Engineer: The binder covers a largely helical surface of the RiboL-PSP-HEPN domain-containing protein from Bowmanella pacifica, where hydrophobic patches lie among charged side chains.

The target sequence is MYEAAESNEMAYLSLWAVLEKGLKIIEVVRKREELYEQVCAWKDYLDGQNNKQPSAIKSFSLQEPEKIPDVKVISGYMGGLPVVTEIMNTQSKNGSTKWRDRRNRIAHQAAPFGSNEKYEEFRDKICTGIDEMEKAIIDYET

The starting design, a 66-residue minibinder, is SPEEQLEEYDKVEKDFNEDKKKAKEKYKKLNDATDDPKEKSEIFDDFLKDRQKILKKFAKDIKEVQ

Modelled complex:
């Protein structure tokens, strides 16, 4: 995080990266539950609880996705992430939220915040989203 | 055999859950030791990195069972 703390713009991008990493991790856990369901079906069959032989356990990737998952899908899986969704949703005005638009302008156009007060406003929103995500991951054992 | 495969899945699942528990305990200890929001954010990022490693190990172990 040292590089992220050298300027307000880099710190903001680093906080966004935390949200993105969290979404990717949750997506892997969501996909893992399909494997768990297949394992449970086989256990039931072998224990005599079900006479129909299940399909073979499918091999599928549990790798972290390269693209950022849809925040609405992840939010639904976690029982609701309203602040994270507000920050990251692509369905707002012009396809971006103001927090996503700021992230994109910093990353692609090197556009500064213009003031510490503006940075702190945007930082505080992202940090609230991070706190929401942290609680969800910890409470639901993802 | 399916029975052997299920036993291996159970072992991998057990190891995965233990790794998650250890990472959570480490995270809580570090997070509780500071009131600085910047440090808390960095500690959470490290927790996510730990979770990534745990998930990569889980994925590797599952592939070997299959």
């Amino acid at each position: 995080m040292y590089e992220a703390a050298e300027s307000n713009e880099m710190a903001y991008l680093s906080l966004w990266a935390v949200l993105e990493k969290g979404l990717k991790i949750i997506e892997v856990v969501r996909k893992r539950e399909e494997l768990y369901e297949q394992v449970c079906a086989w256990k039931d069959y072998l224990d005599g609880q079900n006479n129909k032989q299940p399909s073979a356990i499918k091999s599928f990737s549990l790798q972290e996705p390269e693209k950022i998952p849809d925040v609405k899908v992840i939010s639904g899986y976690m029982g609701g992430l309203p602040v994270v969704t507000e920050i990251m949703n692509t369905q707002s005005k012009n396809g971006s939220t103001k927090w996503r638009d700021r992230r994109n302008r910093i990353a692609h156009q090197a556009a500064p915040f213009g003031s510490n007060e503006k940075y702190e406003e945007f930082r505080d929103k992202i940090c609230t989203g991070i706190d929401e995500m942290e609680k969800a991951i910890i409470d639901y054992e993802t | 055999s399916p029975e052997e495969q299920l036993e291996e899945y159970d072992k991998v699942e057990k190891d995965f859950n233990e790794d998650k528990k250890k990472a959570k305990e480490k995270y809580k200890k570090l997070n509780d030791a500071t009131d600085d929001p910047k440090e808390k954010s960095e500690i959470f990022d490290d927790f996510l990195k730990d979770r990534q490693k745990i998930l990569k190990k889980f994925a590797k172990d599952i592939k070997e069972v299959q």

Analyst: Both helices of the binder lie against that surface. All structures and binding changes here are computational predictions, not observations. Each design is compared with the parent sequence, the best so far.

Engineer: What does p.Ala59Glu do?

Analyst: It is predicted to be deleterious. Binder Ala59, in helix 2, rests on target Leu62. Glutamate also reaches target Leu35, but the binder shifts and its Glu13 loses a salt bridge to target Arg32. A longer, charged side chain probably fits poorly among these leucines.

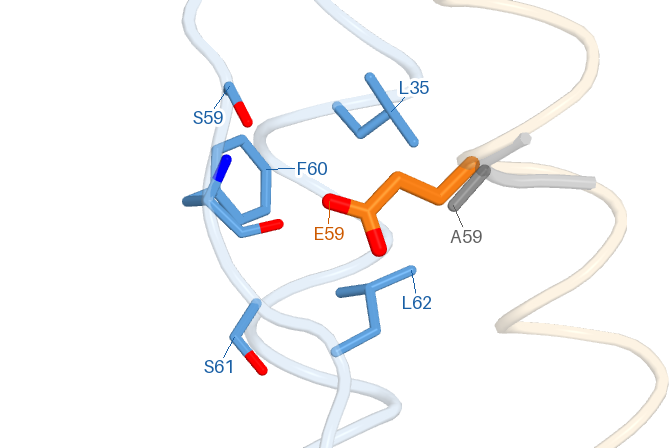
p.Ala59Glu near target Leu35 and Leu62, with the old binder overlaid on the new pose, the old side chain gray, the new orange and target residues blue. Throughout, dashed lines are the polar contacts of just the one model drawn; the description keeps to bonds found in a majority of the models.

Engineer: And p.Glu13Lys, in helix 1?

Analyst: Predicted binding falls sharply. The parent's glutamate pairs with target Arg32, whereas the lysine design cannot be placed reliably. Putting a positive charge near that arginine plausibly turns attraction into repulsion.

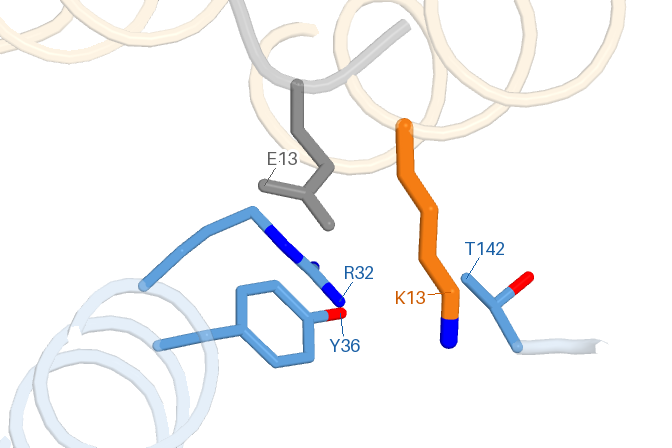
p.Glu13Lys with target Arg32 and Tyr36.

Engineer: What about p.Pro2Gly + p.Glu13Lys + p.Leu55Ile?

Analyst: The set is predicted to be strongly deleterious, with no dependable binding arrangement. Binder Pro2 has no stable contact in the parent, while Leu55 lies against target Val28 and Val29. The charge reversal at 13 could suffice, so we learn little about its companions.

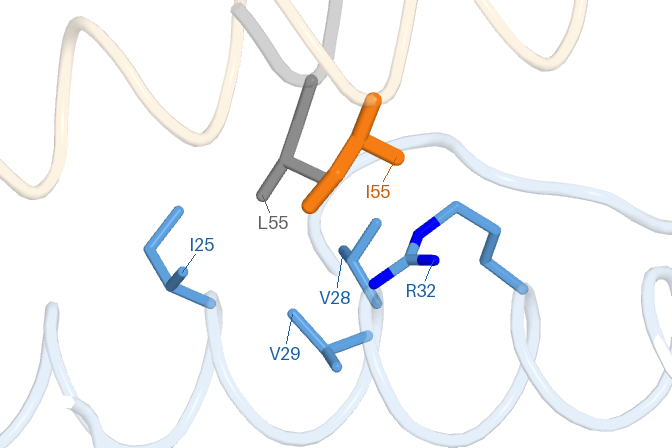
p.Leu55Ile with target Ile25, Val28, Val29 and Arg32.

Engineer: How does p.Asp10Pro + p.Glu13Leu + p.Phe47Tyr fare?

Analyst: It is predicted to diminish binding greatly, and its placement is uncertain. It removes the acids that pair with target Lys43 and Arg32, and adds a hydroxyl to the ring touching target Ile137 and Ile138. Proline may also disrupt helix 1, but the effects cannot be separated.

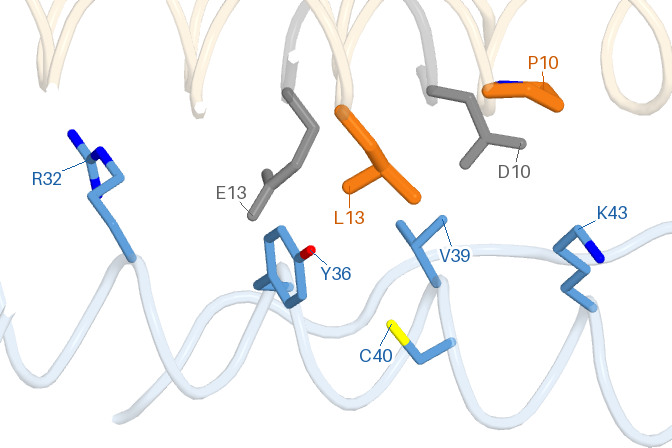
p.Glu13Leu and p.Asp10Pro with target Arg32, Tyr36 and Lys43.

Engineer: And p.Phe44Val + p.Gln52Tyr + p.Ile62Lys?

Analyst: The prediction is strongly deleterious, and no reliable complex emerges. In the parent, Phe44 covers target Val18, Ile130 and Glu134, Gln52 hydrogen-bonds to target Glu64, and Ile62 touches target Leu35. Shrinking one hydrophobic contact and charging another could both be costly.

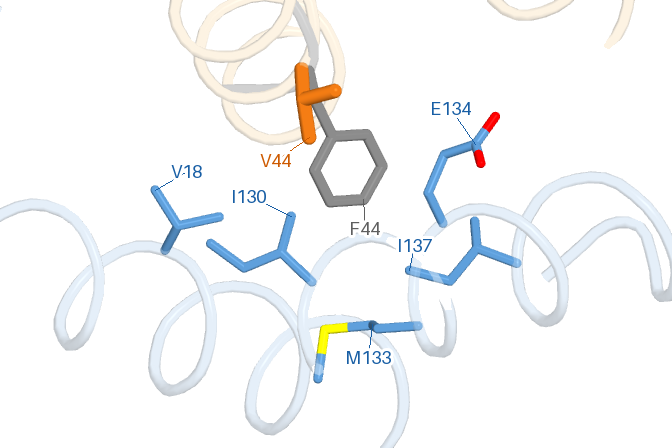
p.Phe44Val, overlaid on the parent's pose, with target Val18, Ile130 and Glu134.

Engineer: What comes of p.Leu6Phe + p.Asp10Ile + p.Ala59Trp?

Analyst: A large loss of binding is predicted, with the binder's position unresolved. The parent's Leu6 sits against target Trp42, Lys43 and Leu46. Bulky rings there and at 59 may crowd the interface, while isoleucine cannot keep the salt bridge to target Lys43.

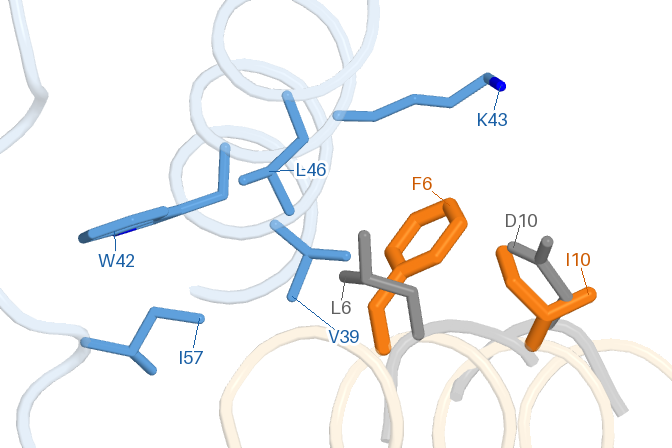
p.Leu6Phe and p.Asp10Ile with target Trp42, Lys43 and Leu46.

Engineer: What about p.Gln5Ile + p.Val12Ala + p.Asn31Lys?

Analyst: Together they are predicted to boost binding, and this becomes the parent sequence. None of these helix 1 positions had a stable contact, but Lys31 now forms a salt bridge with target Glu134. Binder Phe44 also reaches target Met133, though a few contacts lapse elsewhere. The charge pair is a plausible contributor, although it is not tested alone.

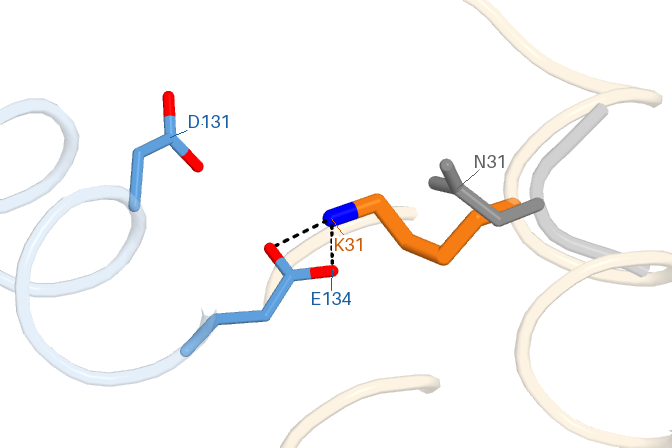
p.Asn31Lys with target Asp131 and Glu134.

Engineer: And p.Tyr9Leu + p.Gln52Tyr + p.Gln66Asn?

Analyst: That is predicted to be highly deleterious. Leucine at 9 keeps target Val39 but trades Leu35 for Lys43. Tyrosine at 52 exchanges the hydrogen bond to target Glu64 for one to the target's Leu62 backbone, and the binder's last residue still only grazes the surface. Helix 1 loses contact with target Trp42 and its salt bridge to Arg32, which may outweigh the gains.

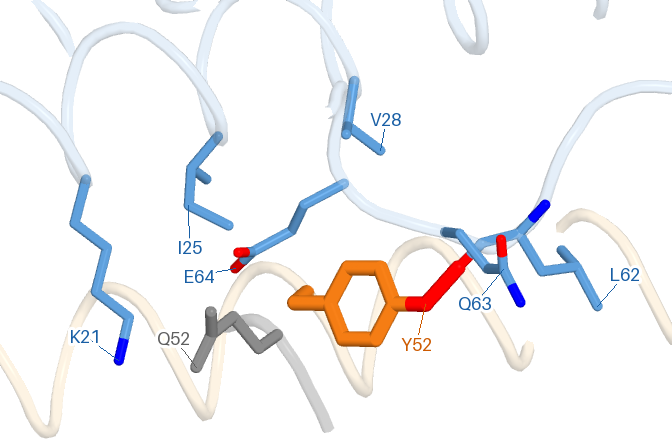
p.Gln52Tyr with target Ile25, Val28, Leu62 and Glu64.

Engineer: What does p.Tyr9Asp + p.Phe16Ala + p.Ser41Met do?

Analyst: It is predicted to diminish binding severely. Position 9 leaves target Leu35 and Val39 and brings a negative charge near target Asp47, while Ala16 loses the ring's contact with target Arg32. Met41 gains target Lys21, Gly22 and Ile25 in a shifted pose, apparently too little compensation.

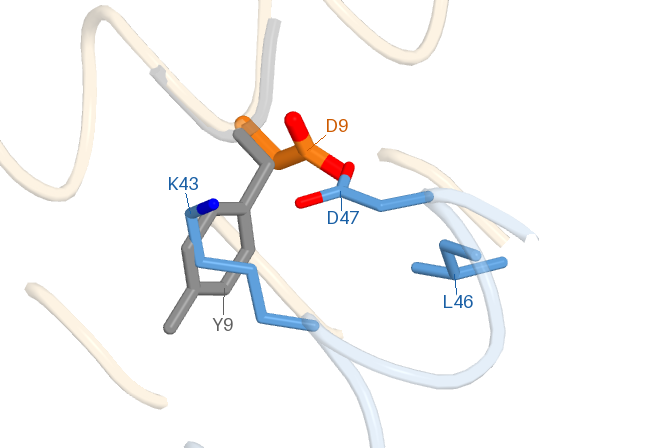
p.Tyr9Asp with target Lys43, Leu46 and Asp47, the old binder overlaid on the new pose.

Engineer: How about p.Pro2Phe?

Analyst: It is predicted to be neutral, so the parent stays. At the start of helix 1, phenylalanine keeps proline's current contact with target Trp42 and adds Leu46, but binder Leu6 loses Trp42. The changes may roughly cancel.

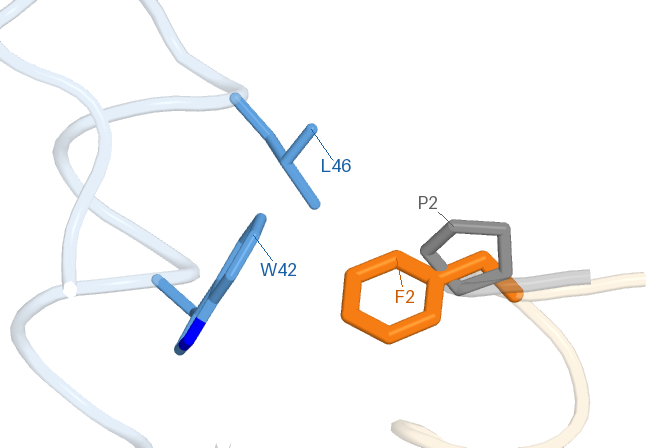
p.Pro2Phe with target Trp42 and Leu46.

Engineer: And p.Glu3Asn + p.Asp10Tyr + p.Glu13Ile?

Analyst: The predicted effect is strongly deleterious. Position 3 lets go of target Leu46. Tyr10 and Ile13 both touch target Lys43, and Ile13 also meets target Tyr36 and Val39, but the salt bridges to target Lys43 and Arg32 are gone. Binder Lys20 ends up near that arginine, so poorer charge matching may be responsible.

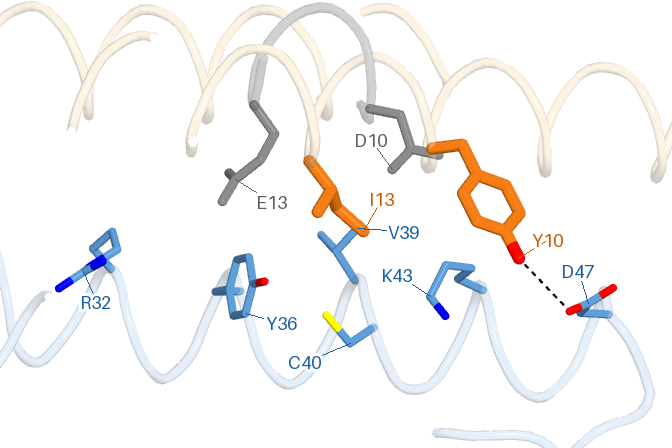
p.Glu13Ile and p.Asp10Tyr with target Arg32, Tyr36, Val39 and Lys43.

Engineer: What happens with p.Ala59Met?

Analyst: It is predicted to diminish binding greatly. Methionine touches target Leu62 as alanine does, while binder Arg51 loses target Ile25. Those contacts hardly explain the size of the drop, but alongside the glutamate result it suggests that position 59 needs to stay small.

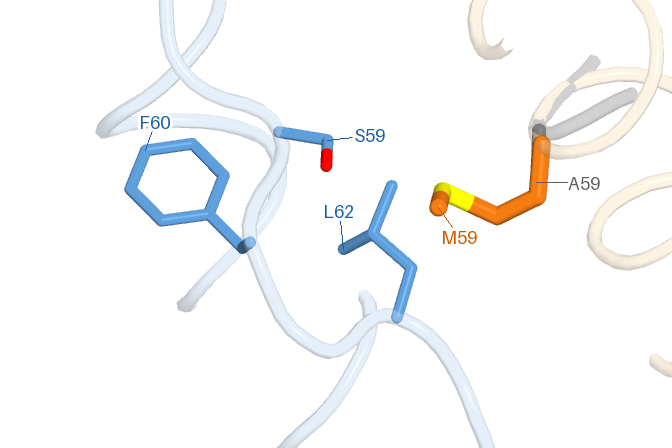
p.Ala59Met with target Ser59, Phe60 and Leu62.

Engineer: And p.Leu6Tyr + p.Gln52Glu + p.Gln66Met?

Analyst: This design is predicted to be deleterious. Tyr6 keeps target Lys43 but loses Val39 and Trp42, while Met66 gains target Phe60. Glu52 pairs with target Lys21 in place of binder Asp45, and sits near the like-charged target Glu64. Either the thinner packing or the repulsion could matter.

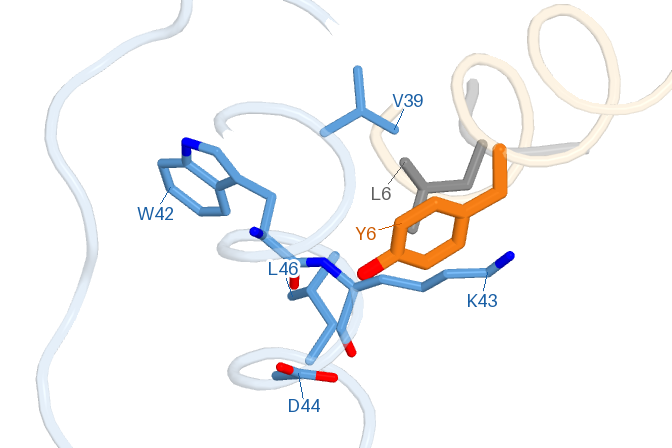
p.Leu6Tyr with target Val39, Trp42 and Lys43.

Engineer: What about p.Lys38Glu, in helix 2?

Analyst: It is predicted to be beneficial and is carried into the parent sequence. Neither side chain holds a stable target contact here, and binder Gln52 merely swaps some packing from target Glu64 to Lys21. The contacts leave the gain unexplained.

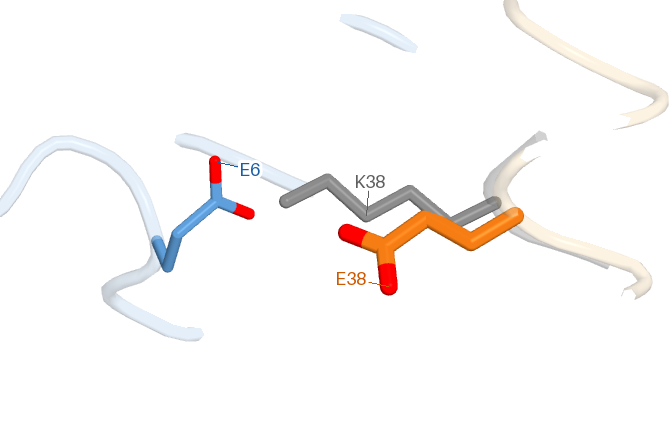
p.Lys38Glu with target Glu6.

Engineer: And p.Gln52Glu on its own?

Analyst: It is predicted to diminish binding. Glutamate keeps target Ile25 and forms a salt bridge with target Lys21, but binder Asp45 loses its own bridge to that lysine. Meanwhile, glutamine's hydrogen bond to target Glu64 gives way to neighboring negative charges. The design seems to relocate a salt bridge at the price of repulsion.

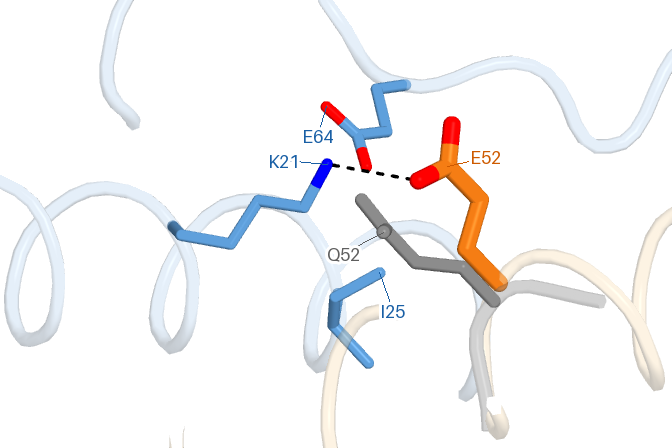
p.Gln52Glu with target Lys21, Ile25 and Glu64.

Engineer: How does p.Glu13Val + p.Arg51Glu + p.Leu55Ala fare?

Analyst: It is predicted to boost binding and becomes the parent sequence. Val13 gives up the salt bridge to target Arg32 and rests on target Tyr36. Glu51 takes over that bridge from helix 2, leaving arginine's contacts with target Ile25 and Thr142, though it lies near target Glu141. Ala55 meets target Arg32 and Leu62 instead of Val28 and Val29. The substitutions may cooperate, with position 13 free to turn hydrophobic once another acid serves the target's arginine.

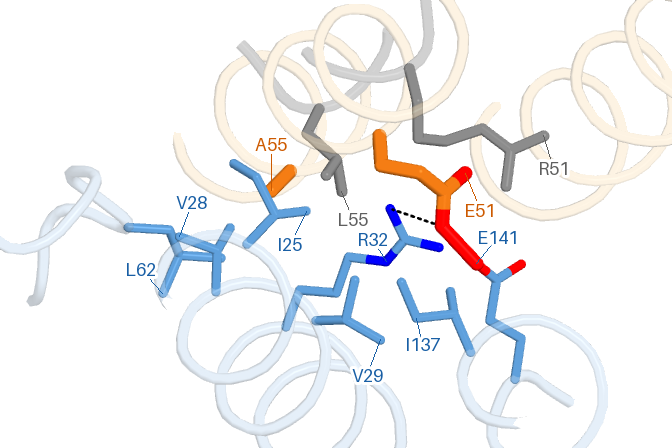
p.Arg51Glu and p.Leu55Ala with target Val28, Val29, Arg32, Leu62 and Glu141.

Engineer: And p.Phe16Gln + p.Pro37Tyr + p.Phe58Met?

Analyst: The combination is predicted to be strongly deleterious. Gln16 keeps target Arg32 and Tyr36 but loses Glu33. Met58 retains the ring's partners, target Leu35, Tyr36 and Val39, while position 37 moves from target Arg123 to Leu15 and Cys127. Binder Lys31 loses its bridge to target Glu134, and binder Glu38 loses a hydrogen bond it has in this parent to target Tyr119. Those losses may contribute.

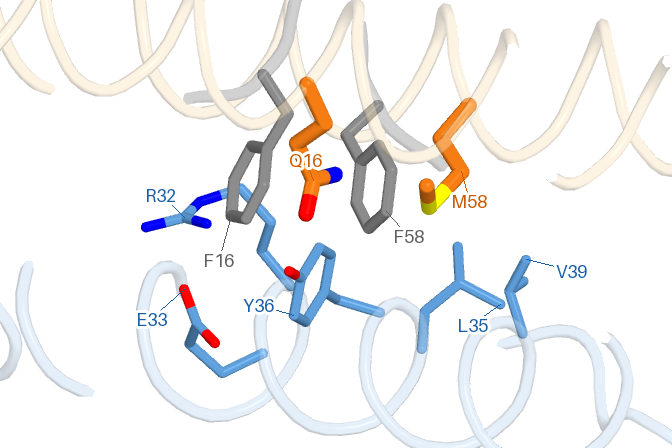
p.Phe58Met and p.Phe16Gln with target Arg32, Glu33, Leu35, Tyr36 and Val39.

Engineer: What does p.Ile5Phe + p.Lys20Asn + p.Lys31Tyr do?

Analyst: Predicted binding drops steeply, and the complex cannot be modelled with confidence. In the parent, Ile5 touches target Leu46, Lys20 pairs with target Glu33, and Lys31 pairs with target Asp131 and Glu134. Removing both positive charges from this acidic area is a plausible cause.

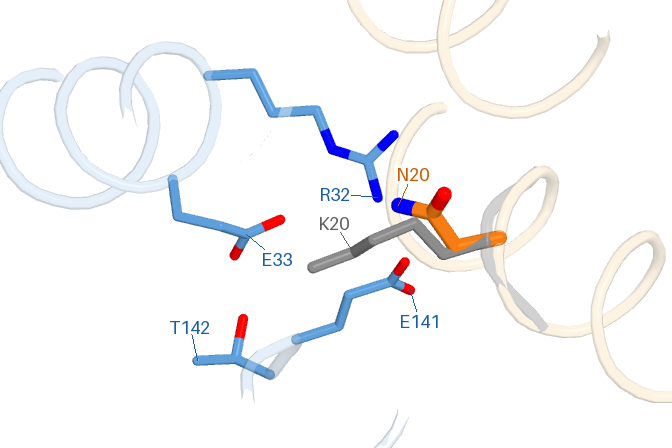
p.Lys20Asn, overlaid on the parent's pose, with target Arg32, Glu33 and Glu141.

Engineer: Which design is best overall?

Analyst: The one carrying p.Gln5Ile + p.Val12Ala + p.Glu13Val + p.Asn31Lys + p.Lys38Glu + p.Arg51Glu + p.Leu55Ala. It is predicted to bind far better than the starting design, with a confidently modelled interface.

Its sequence is SPEEILEEYDKAVKDFNEDKKKAKEKYKKLKDATDDPEEKSEIFDDFLKDEQKIAKKFAKDIKEVQ

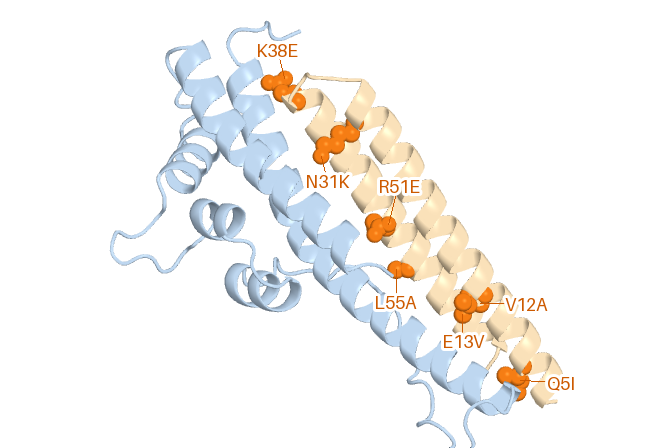
The whole final complex, with the target pale blue, the binder pale orange and the side chains that differ from the start as orange spheres.

Engineer: So what does this target want from a binder?

Analyst: The predictions favor hydrophobic coverage with matched charges, though many positions are only changed in groups, and some never. Binder Leu6 and Tyr9 cover the area around target Trp42 and Leu46, while Phe16, Phe58 and Ile62 cover the stretch from target Arg32 to Val39. Binder Phe44, Phe47 and Leu48 lie across target Val18, Ile25, Ile130 and Ile137.

They also favor acids at binder 10 and 51, facing target Lys43 and Arg32, and lysines at 20 and 31, facing target Glu33, Asp131 and Glu134. Glutamate is preferred to lysine at binder 38, neutral glutamine to glutamate at 52, and a small alanine at 59. They argue against a positive charge at binder 13, against leaving target Arg32 without an acidic partner, and against adding bulk just to gain contacts.